Researcher: The target is the serine/threonine-protein kinase RsbW from Microbacterium. Its site is mostly helical, mixing nonpolar and charged side chains.

Target sequence: MNTPSQPSPAEHVAAIRCPPDSVEDAHNFVEAVWEEHPDVVATDRMAMELVLSELVSNIIQNNPKRDVLCDVVVTVDNLELRLRTSDTGIAMIAKAGAGVMPEDTAESGRGLALIEMVTRSMDYRREQDRNVWLAVIDRSS

Starting minibinder, 66 residues: MSREEILERFFKALVEEYEEEKGNMPEEKRKEFEELIKLFDIAKRSGNIEELIDVIYDMFLILFGN

In silico complex, binder last:
């Protein structure tokens, strides 16, 4: 009955409530994740933090008069990092079009391109009144 | 952590990678990267977030885009 023992990806879970939580609270969570995975190289860490920052910023900006709960799951594997977010905000497809991350203000025009460059994939889905994002980053080492 | 602080940490990580790889880089790319280091500092002093992102994009492309 026991599943054979094998290394599993480590999952780290947080709930971020906006308000009063912010992008800073999301980054504090991820900093704690890196403490448990000292072998993740700095550029991979920063790629994850950039993606998370943009996702949380967009949630806050798109829901200025609404409380939003965002569940964040970070998964660390030998070959990849995964970031899954699930938020109760308004549907992102209405603003961004299917399958693309909404652009921030004009000042982040290159931000989306950088995110696409550092991720293997970035997927969006609307499920049961939640926006669900899945970002996958290949580890450099 | 602010967007500027996140970008600055990414910048520092890219510079560390560059220092490890610069001996294997063509001289043209090394000079281009080092010019981007200077541009990052200028953009940071002026608070120009869009320019910070543009510089980081180009630095990343030099190191990982080929």
């Amino acid at each position: 009955m026991n599943t054979p023992s094998q290394p599993s990806p480590a999952e780290h879970v947080a709930a971020i409530r906006c308000p009063p939580d912010s992008v800073e609270d999301a980054h504090n969570f991820v900093e704690a994740v890196w403490e448990e995975h000292p072998d993740v190289v700095a550029t991979d860490r920063m790629a994850m933090e950039l993606v998370l920052s943009e996702l949380v910023s967009n949630i806050i900006q798109n829901n200025p008069k609404r409380d939003v709960l965002c569940d964040v799951v970070v998964t660390v594997d030998n070959l990849e990092l995964r970031l899954r977010t699930s938020d109760t905000g308004i549907a992102m497809i209405a603003k961004a079009g299917a399958g693309v991350m909404p652009e921030d203000t004009a000042e982040s025009g290159r931000g989306l391109a950088l995110i696409e460059m550092v991720t293997r994939s970035m997927d969006y889905r609307r499920e049961q009144d939640r926006n669900v994002w899945l970002a996958v980053i290949d580890r450099s080492s | 952590m602010s967007r500027e602080e996140i970008l600055e940490r990414f910048f520092k990580a890219l510079v560390e990678e560059y220092e490890e790889e610069k001996g294997n880089m063509p001289e043209e790319k090394r000079k281009e990267f080092e010019e981007l280091i200077k541009l990052f500092d200028i953009a940071k002093r002026s608070g120009n977030i869009e320019e910070l992102i543009d510089v980081i994009y180009d630095m990343f492309l030099i190191l990982f885009g080929n």

Modeller: Every structure and outcome here is a computed prediction, with no binding measurements behind it. Each round mutates the baseline, meaning the best design so far.

Researcher: Binder I6, on helix 1, grazes target V23, L50 and S53, while F60, on helix 3, rests on target M117 and V118. Assess whether I6R with F60Y damages binding.

Modeller: It does; predicted binding suffers, and the baseline stays. No reliable pose emerges. Arginine may sit poorly beside nonpolar residues, but the two effects can't be separated.

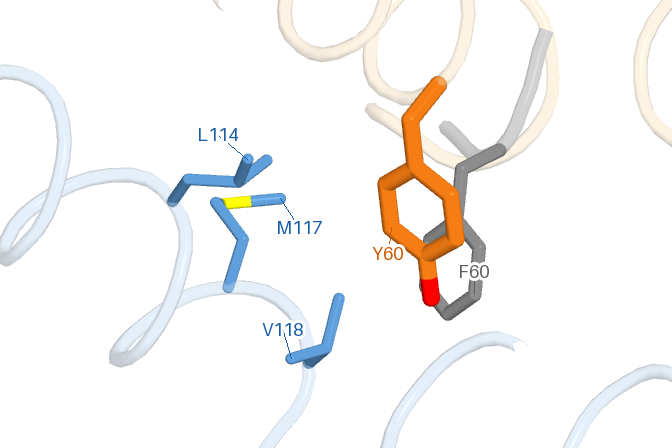
F60Y beside target L114, M117 and V118, with the old side chain gray, the new one orange and target residues blue. The close-ups each come from a single predicted structure, whose polar contacts are dashed; the text counts only contacts that most of the models share.

Researcher: Binder F10, on helix 1, nestles against target M46, L50, L114 and V118. Would F10V make the binder better?

Modeller: Probably not; it looks worse in the prediction, with no dependable placement. Valine is likely too short to span that hydrophobic patch.

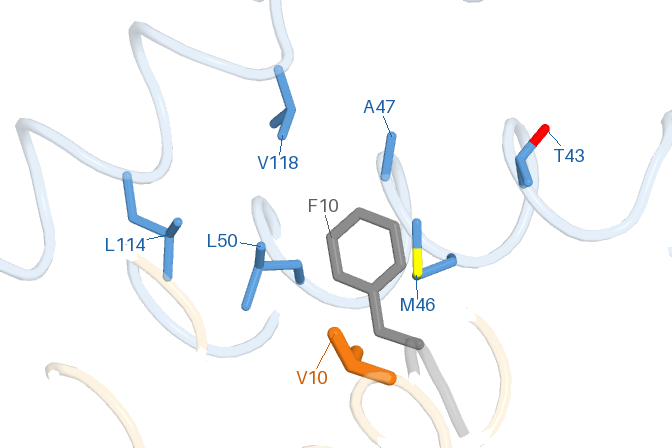
F10V with target T43, M46, A47, L50, L114 and V118.

Researcher: Binder M1, in a loop, leans on target H27. Does M1T impair binding when paired with F60Y, at the contact with target M117 and V118?

Modeller: No, it greatly improves predicted binding, and both mutations enter the baseline. T1 has no lasting contact, Y60 keeps the same partners, and binder F10 gains target A47. Tyrosine preserves the ring while adding a hydroxyl, but these contacts don't explain so large a gain or show which mutation supplies it.

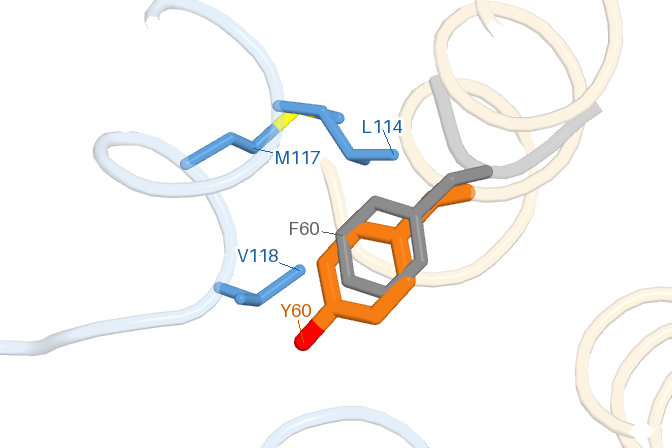
F60Y with target L114, M117 and V118.

Researcher: Binder R9, on helix 1, forms salt bridges with target E31 and E49 and lies against M46. Is binding impaired by R9Q?

Modeller: Yes, predicted binding is impaired, so R9 stays. Q9 only brushes target H27 and M46, and packing against H27 passes from binder I6 to T1. A neutral amide cannot replace the salt bridges, which probably explains the loss.

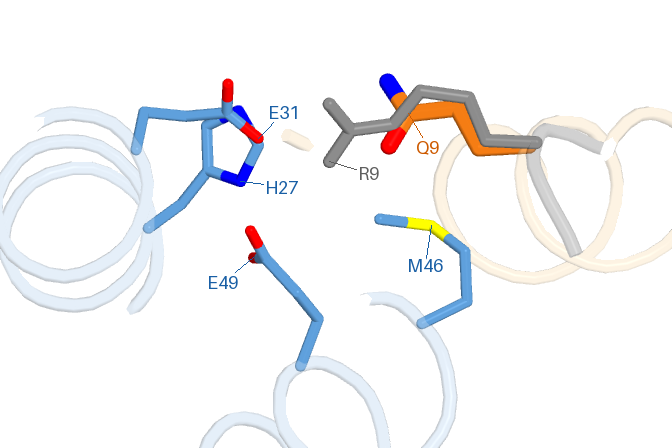
R9Q with target H27, E31, M46 and E49.

Researcher: On binder helix 3, Y57 covers target A113, L114 and M117, and Y60 covers target M117 and V118. Does Y57D with Y60I compromise recognition?

Modeller: Yes, modelled recognition is severely compromised, and the pose is uncertain. Removing both rings and putting a carboxylate by nonpolar side chains plausibly undoes the packing.

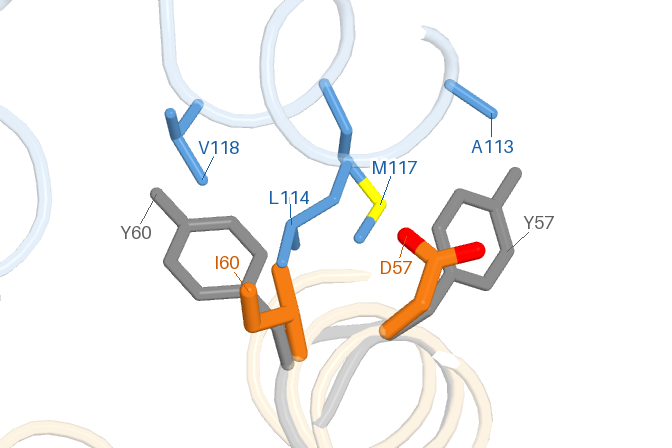
Y57D and Y60I laid onto the earlier design's pose, with target A113, L114, M117 and V118.

Researcher: Binder L61, also on helix 3, contacts target M117. Rate L61K as positive, negative or null for affinity.

Modeller: Negative, most likely, with a large predicted drop and no trustworthy pose. The methionine seems to need a nonpolar neighbour here, rather than a charged one.

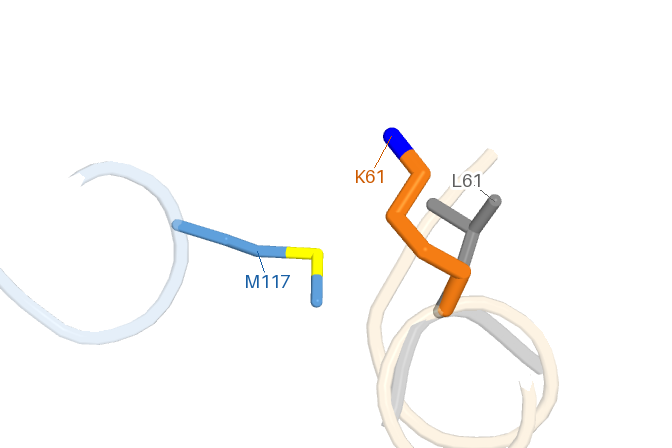
L61K laid onto the earlier design's pose, with target M117.

Researcher: Binder A13, on helix 1, sits against target A42 and T43. Assess whether A13Y damages binding.

Modeller: It does; predicted binding suffers badly. Y13 meets target T43 and M46, while binder S2 and R3 gain target E24 and S57, respectively. However, binder R9 loses its bridge to target E31, and binder F10 and F64 lose target A47 and T43. The bulky ring probably shifts the whole binder.

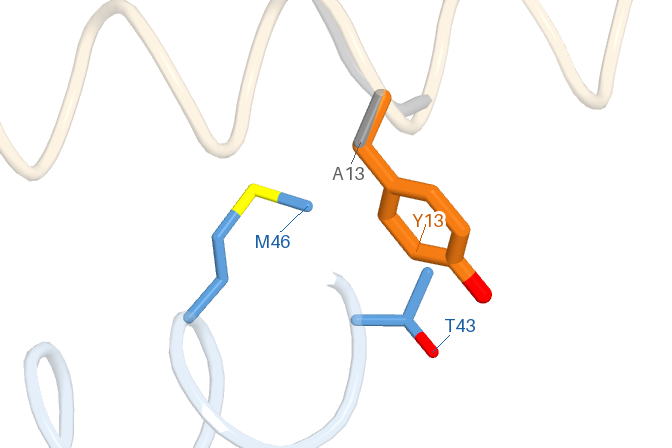
A13Y with target T43 and M46, the old binder laid onto the new pose.

Researcher: On binder helix 1, R3 pairs with target E54 and L14 skims target T43. On helix 3, I53 meets target R110 and G111. Would R3E, L14V and I53V make the binder better?

Modeller: Probably not; the prediction looks far worse and gives no clear pose. Reversing the charge could repel target E54, and the shorter valines could loosen packing, but none is tested alone.

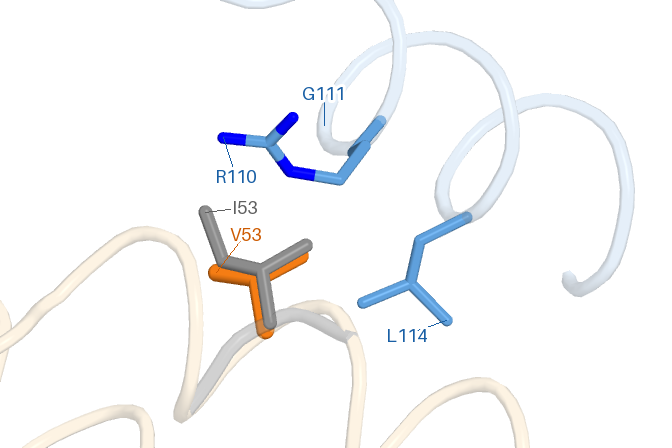
I53V laid onto the earlier design's pose, with target R110, G111 and L114.

Researcher: On binder helix 3, E50 just reaches target E107 and S108, and L61 touches target M117. Does E50I with L61R impair binding?

Modeller: Yes, predicted binding is heavily impaired, leaving the contacts uncertain. The resemblance to L61K points to the charge at binder position 61, though E50I may contribute.

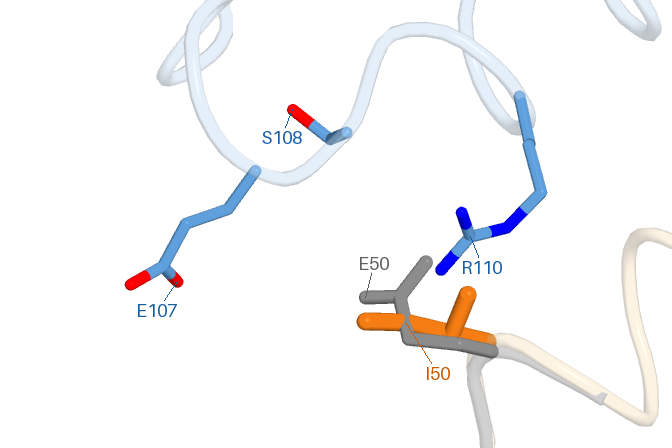
E50I laid onto the earlier design's pose, with target E107, S108 and R110.

Researcher: Binder F10 contacts target M46, A47, L50 and V118; binder A13, target A42 and T43; and binder L61, target M117. Is binding impaired by F10Y, A13V and L61R together?

Modeller: Yes, sharply, according to the prediction. Y10 keeps only target M46 and L50, V13 adds M46, and R61 scarcely reaches M117. Added polarity at two hydrophobic contacts may be responsible, as may extra bulk at binder position 13.

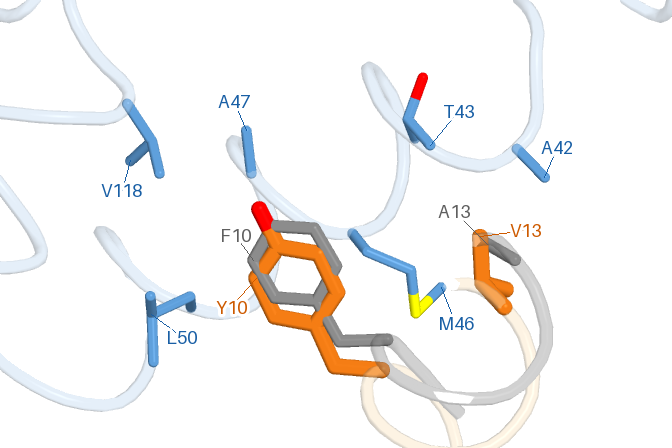
F10Y and A13V with target A42, T43, M46, A47, L50 and V118.

Researcher: On binder helix 3, D54 lies against target R110 in a salt bridge, while binder Y57 and Y60 cover target A113, L114, M117 and V118. Do D54L, Y57R and Y60F compromise recognition?

Modeller: Yes, computed recognition is much poorer, with no convincing pose. Leucine cannot form that bridge, and arginine brings charge to a nonpolar patch; either could matter.

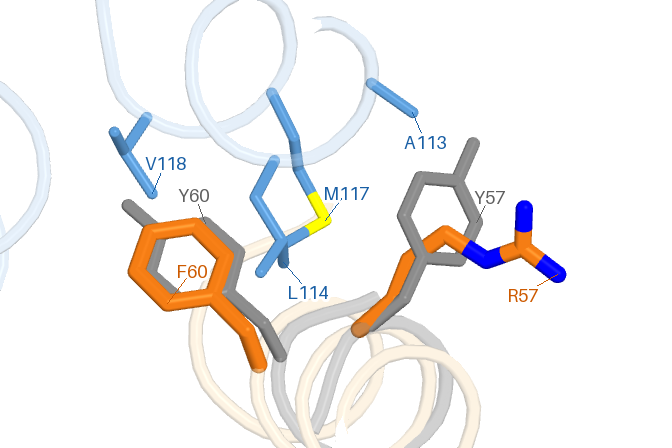
Y57R and Y60F with target A113, L114, M117 and V118.

Researcher: Binder T1 and helix 1's E17 have no stable contacts, and binder E50 grazes target E107 and S108. Rate T1M, E17Q and E50V together for affinity.

Modeller: Positive, most likely; the prediction improves, and all three join the baseline. M1 regains target H27 and makes a backbone hydrogen bond to E24. Q17 brushes target T43, and V50 settles against target E107 and R110, perhaps using their hydrocarbon stems. Target E107 also gains a salt bridge from binder R3 and packing from binder I49, while binder I6 loses target H27. No single mutation can take the credit.

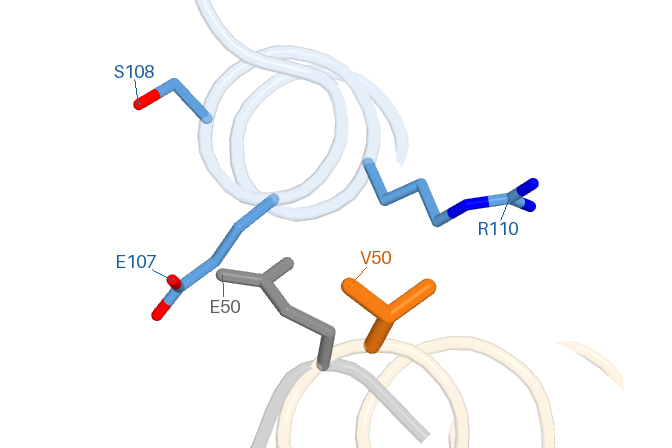
E50V with target E107, S108 and R110.

Researcher: Binder I6 now rests on target L50. Assess whether I6L damages binding.

Modeller: It doesn't; predicted binding improves, and L6 is carried forward. It reaches target M46 and E49 as well as L50. Leucine is the same size but branches farther from the backbone, which apparently fits this surface better.

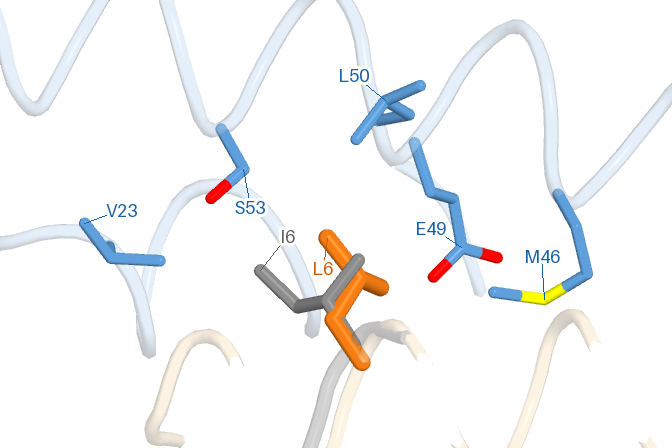
I6L with target V23, M46, E49, L50 and S53.

Researcher: Binder K31, on helix 2, has no persistent target contact. Would K31E make the binder better?

Modeller: Probably not; it looks unchanged in the prediction, so the baseline stands. The glutamate finds no partner either, which likely makes the charge reversal harmless.

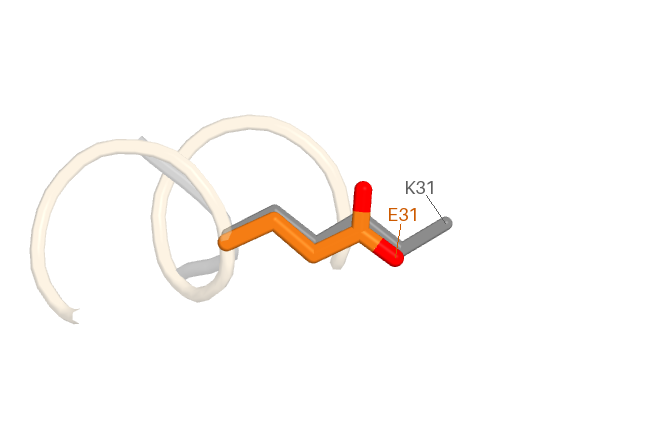
Binder K31E, with no target residue close enough to draw.

Researcher: On binder helix 1, R3 bridges target E54 and E107, also packing against the latter, and E16 skims target A42. Does R3E with E16R impair binding?

Modeller: Yes, predicted binding is greatly impaired. E3 sits near the like charge of target E54, while R16 still only skims A42. Binder R9 loses its bonds to target H27 and E49, and binder I49 loses target E107. Repulsion fits both rounds containing R3E, although neither isolates it.

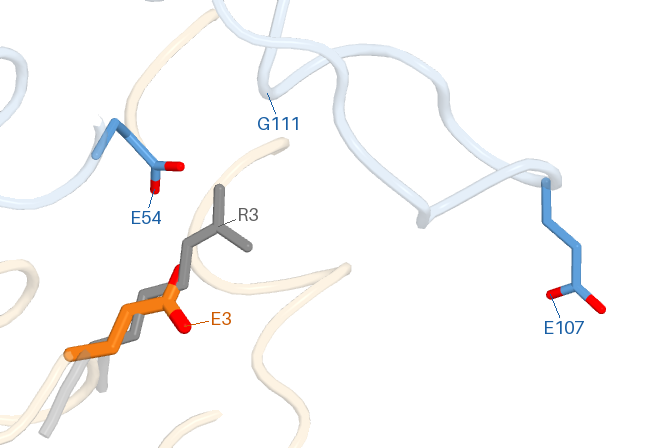
R3E with target E54, E107 and G111.

Researcher: Neither binder G47, in a loop, nor E51, on helix 3, holds a target contact. Does G47Y with E51G compromise recognition?

Modeller: No, modelled recognition is essentially unaffected, and the baseline stays. Neither new residue engages the target, which may explain the tolerance, though binder V50 loses target A106.

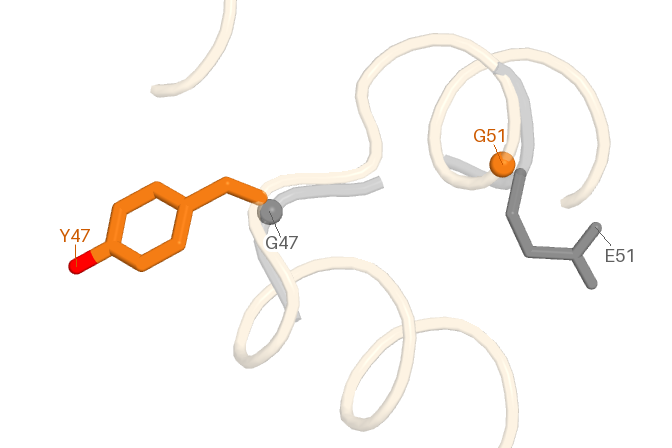
G47Y and E51G, with no target residue close enough to draw.

Researcher: Binder loop residues M25 and G65 lack regular contacts, and I56, on helix 3, presses on target L114. Rate M25L, I56V and G65H together for affinity.

Modeller: Negative, most likely; the prediction worsens. V56 still meets target L114, and the loop residues remain unengaged. Binder Q17 gains a hydrogen bond to target T43, while target R110 gains packing from binder Y57 and a bridge from binder D58. But binder R3 loses target E107, and R9 loses its hydrogen bond to target H27. Those losses may outweigh the gains, though which mutation causes them is unclear.

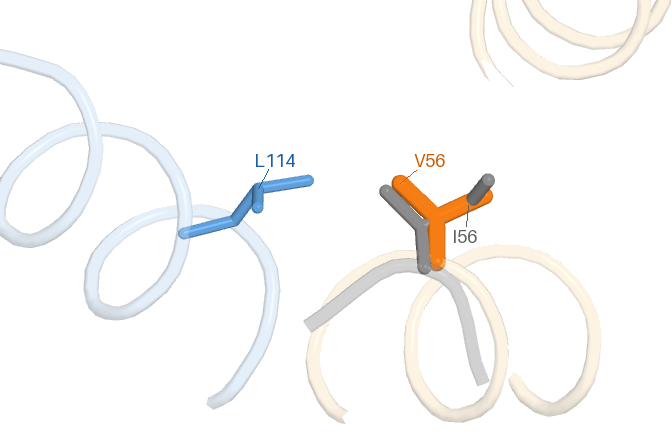
I56V with target L114.

Researcher: Which design comes out best?

Modeller: The baseline after I6L, which is predicted to bind far better than the start. It carries I6L, E17Q, E50V and F60Y, with M1 restored.

Its sequence: MSREELLERFFKALVEQYEEEKGNMPEEKRKEFEELIKLFDIAKRSGNIVELIDVIYDMYLILFGN

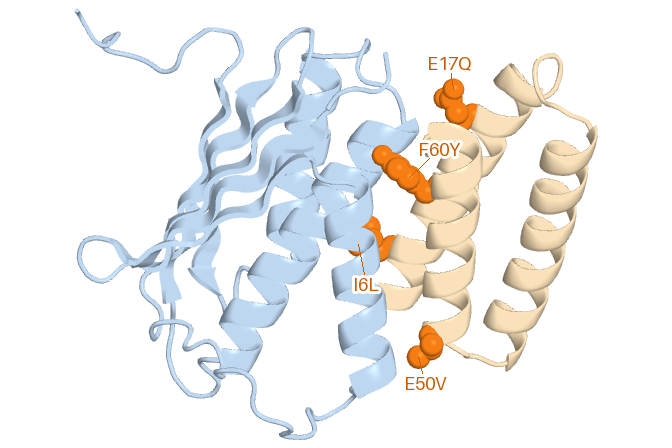
The final complex, with the target pale blue, the binder pale orange and side chains that differ from the start as orange spheres.

Researcher: What does this target want from a binder?

Modeller: The predictions favor a hydrophobic centre bordered by complementary charges. On binder helix 1, that means leucine at 6 and phenylalanine at 10 around target M46, with a small alanine at 13. On helix 3, they favor rings at 57 and 60 and nonpolar I53, I56 and L61 over target L114, M117 and V118, although only L61 is tested alone.

Around that centre, they favor binder arginines at 3 and 9 facing the target's glutamates and, on evidence from combined mutations, binder V50 and D54 beside target R110. They argue against shrinking binder F10, enlarging A13, putting charge at 57 or 61, and neutralising R9 or reversing the charge of R3.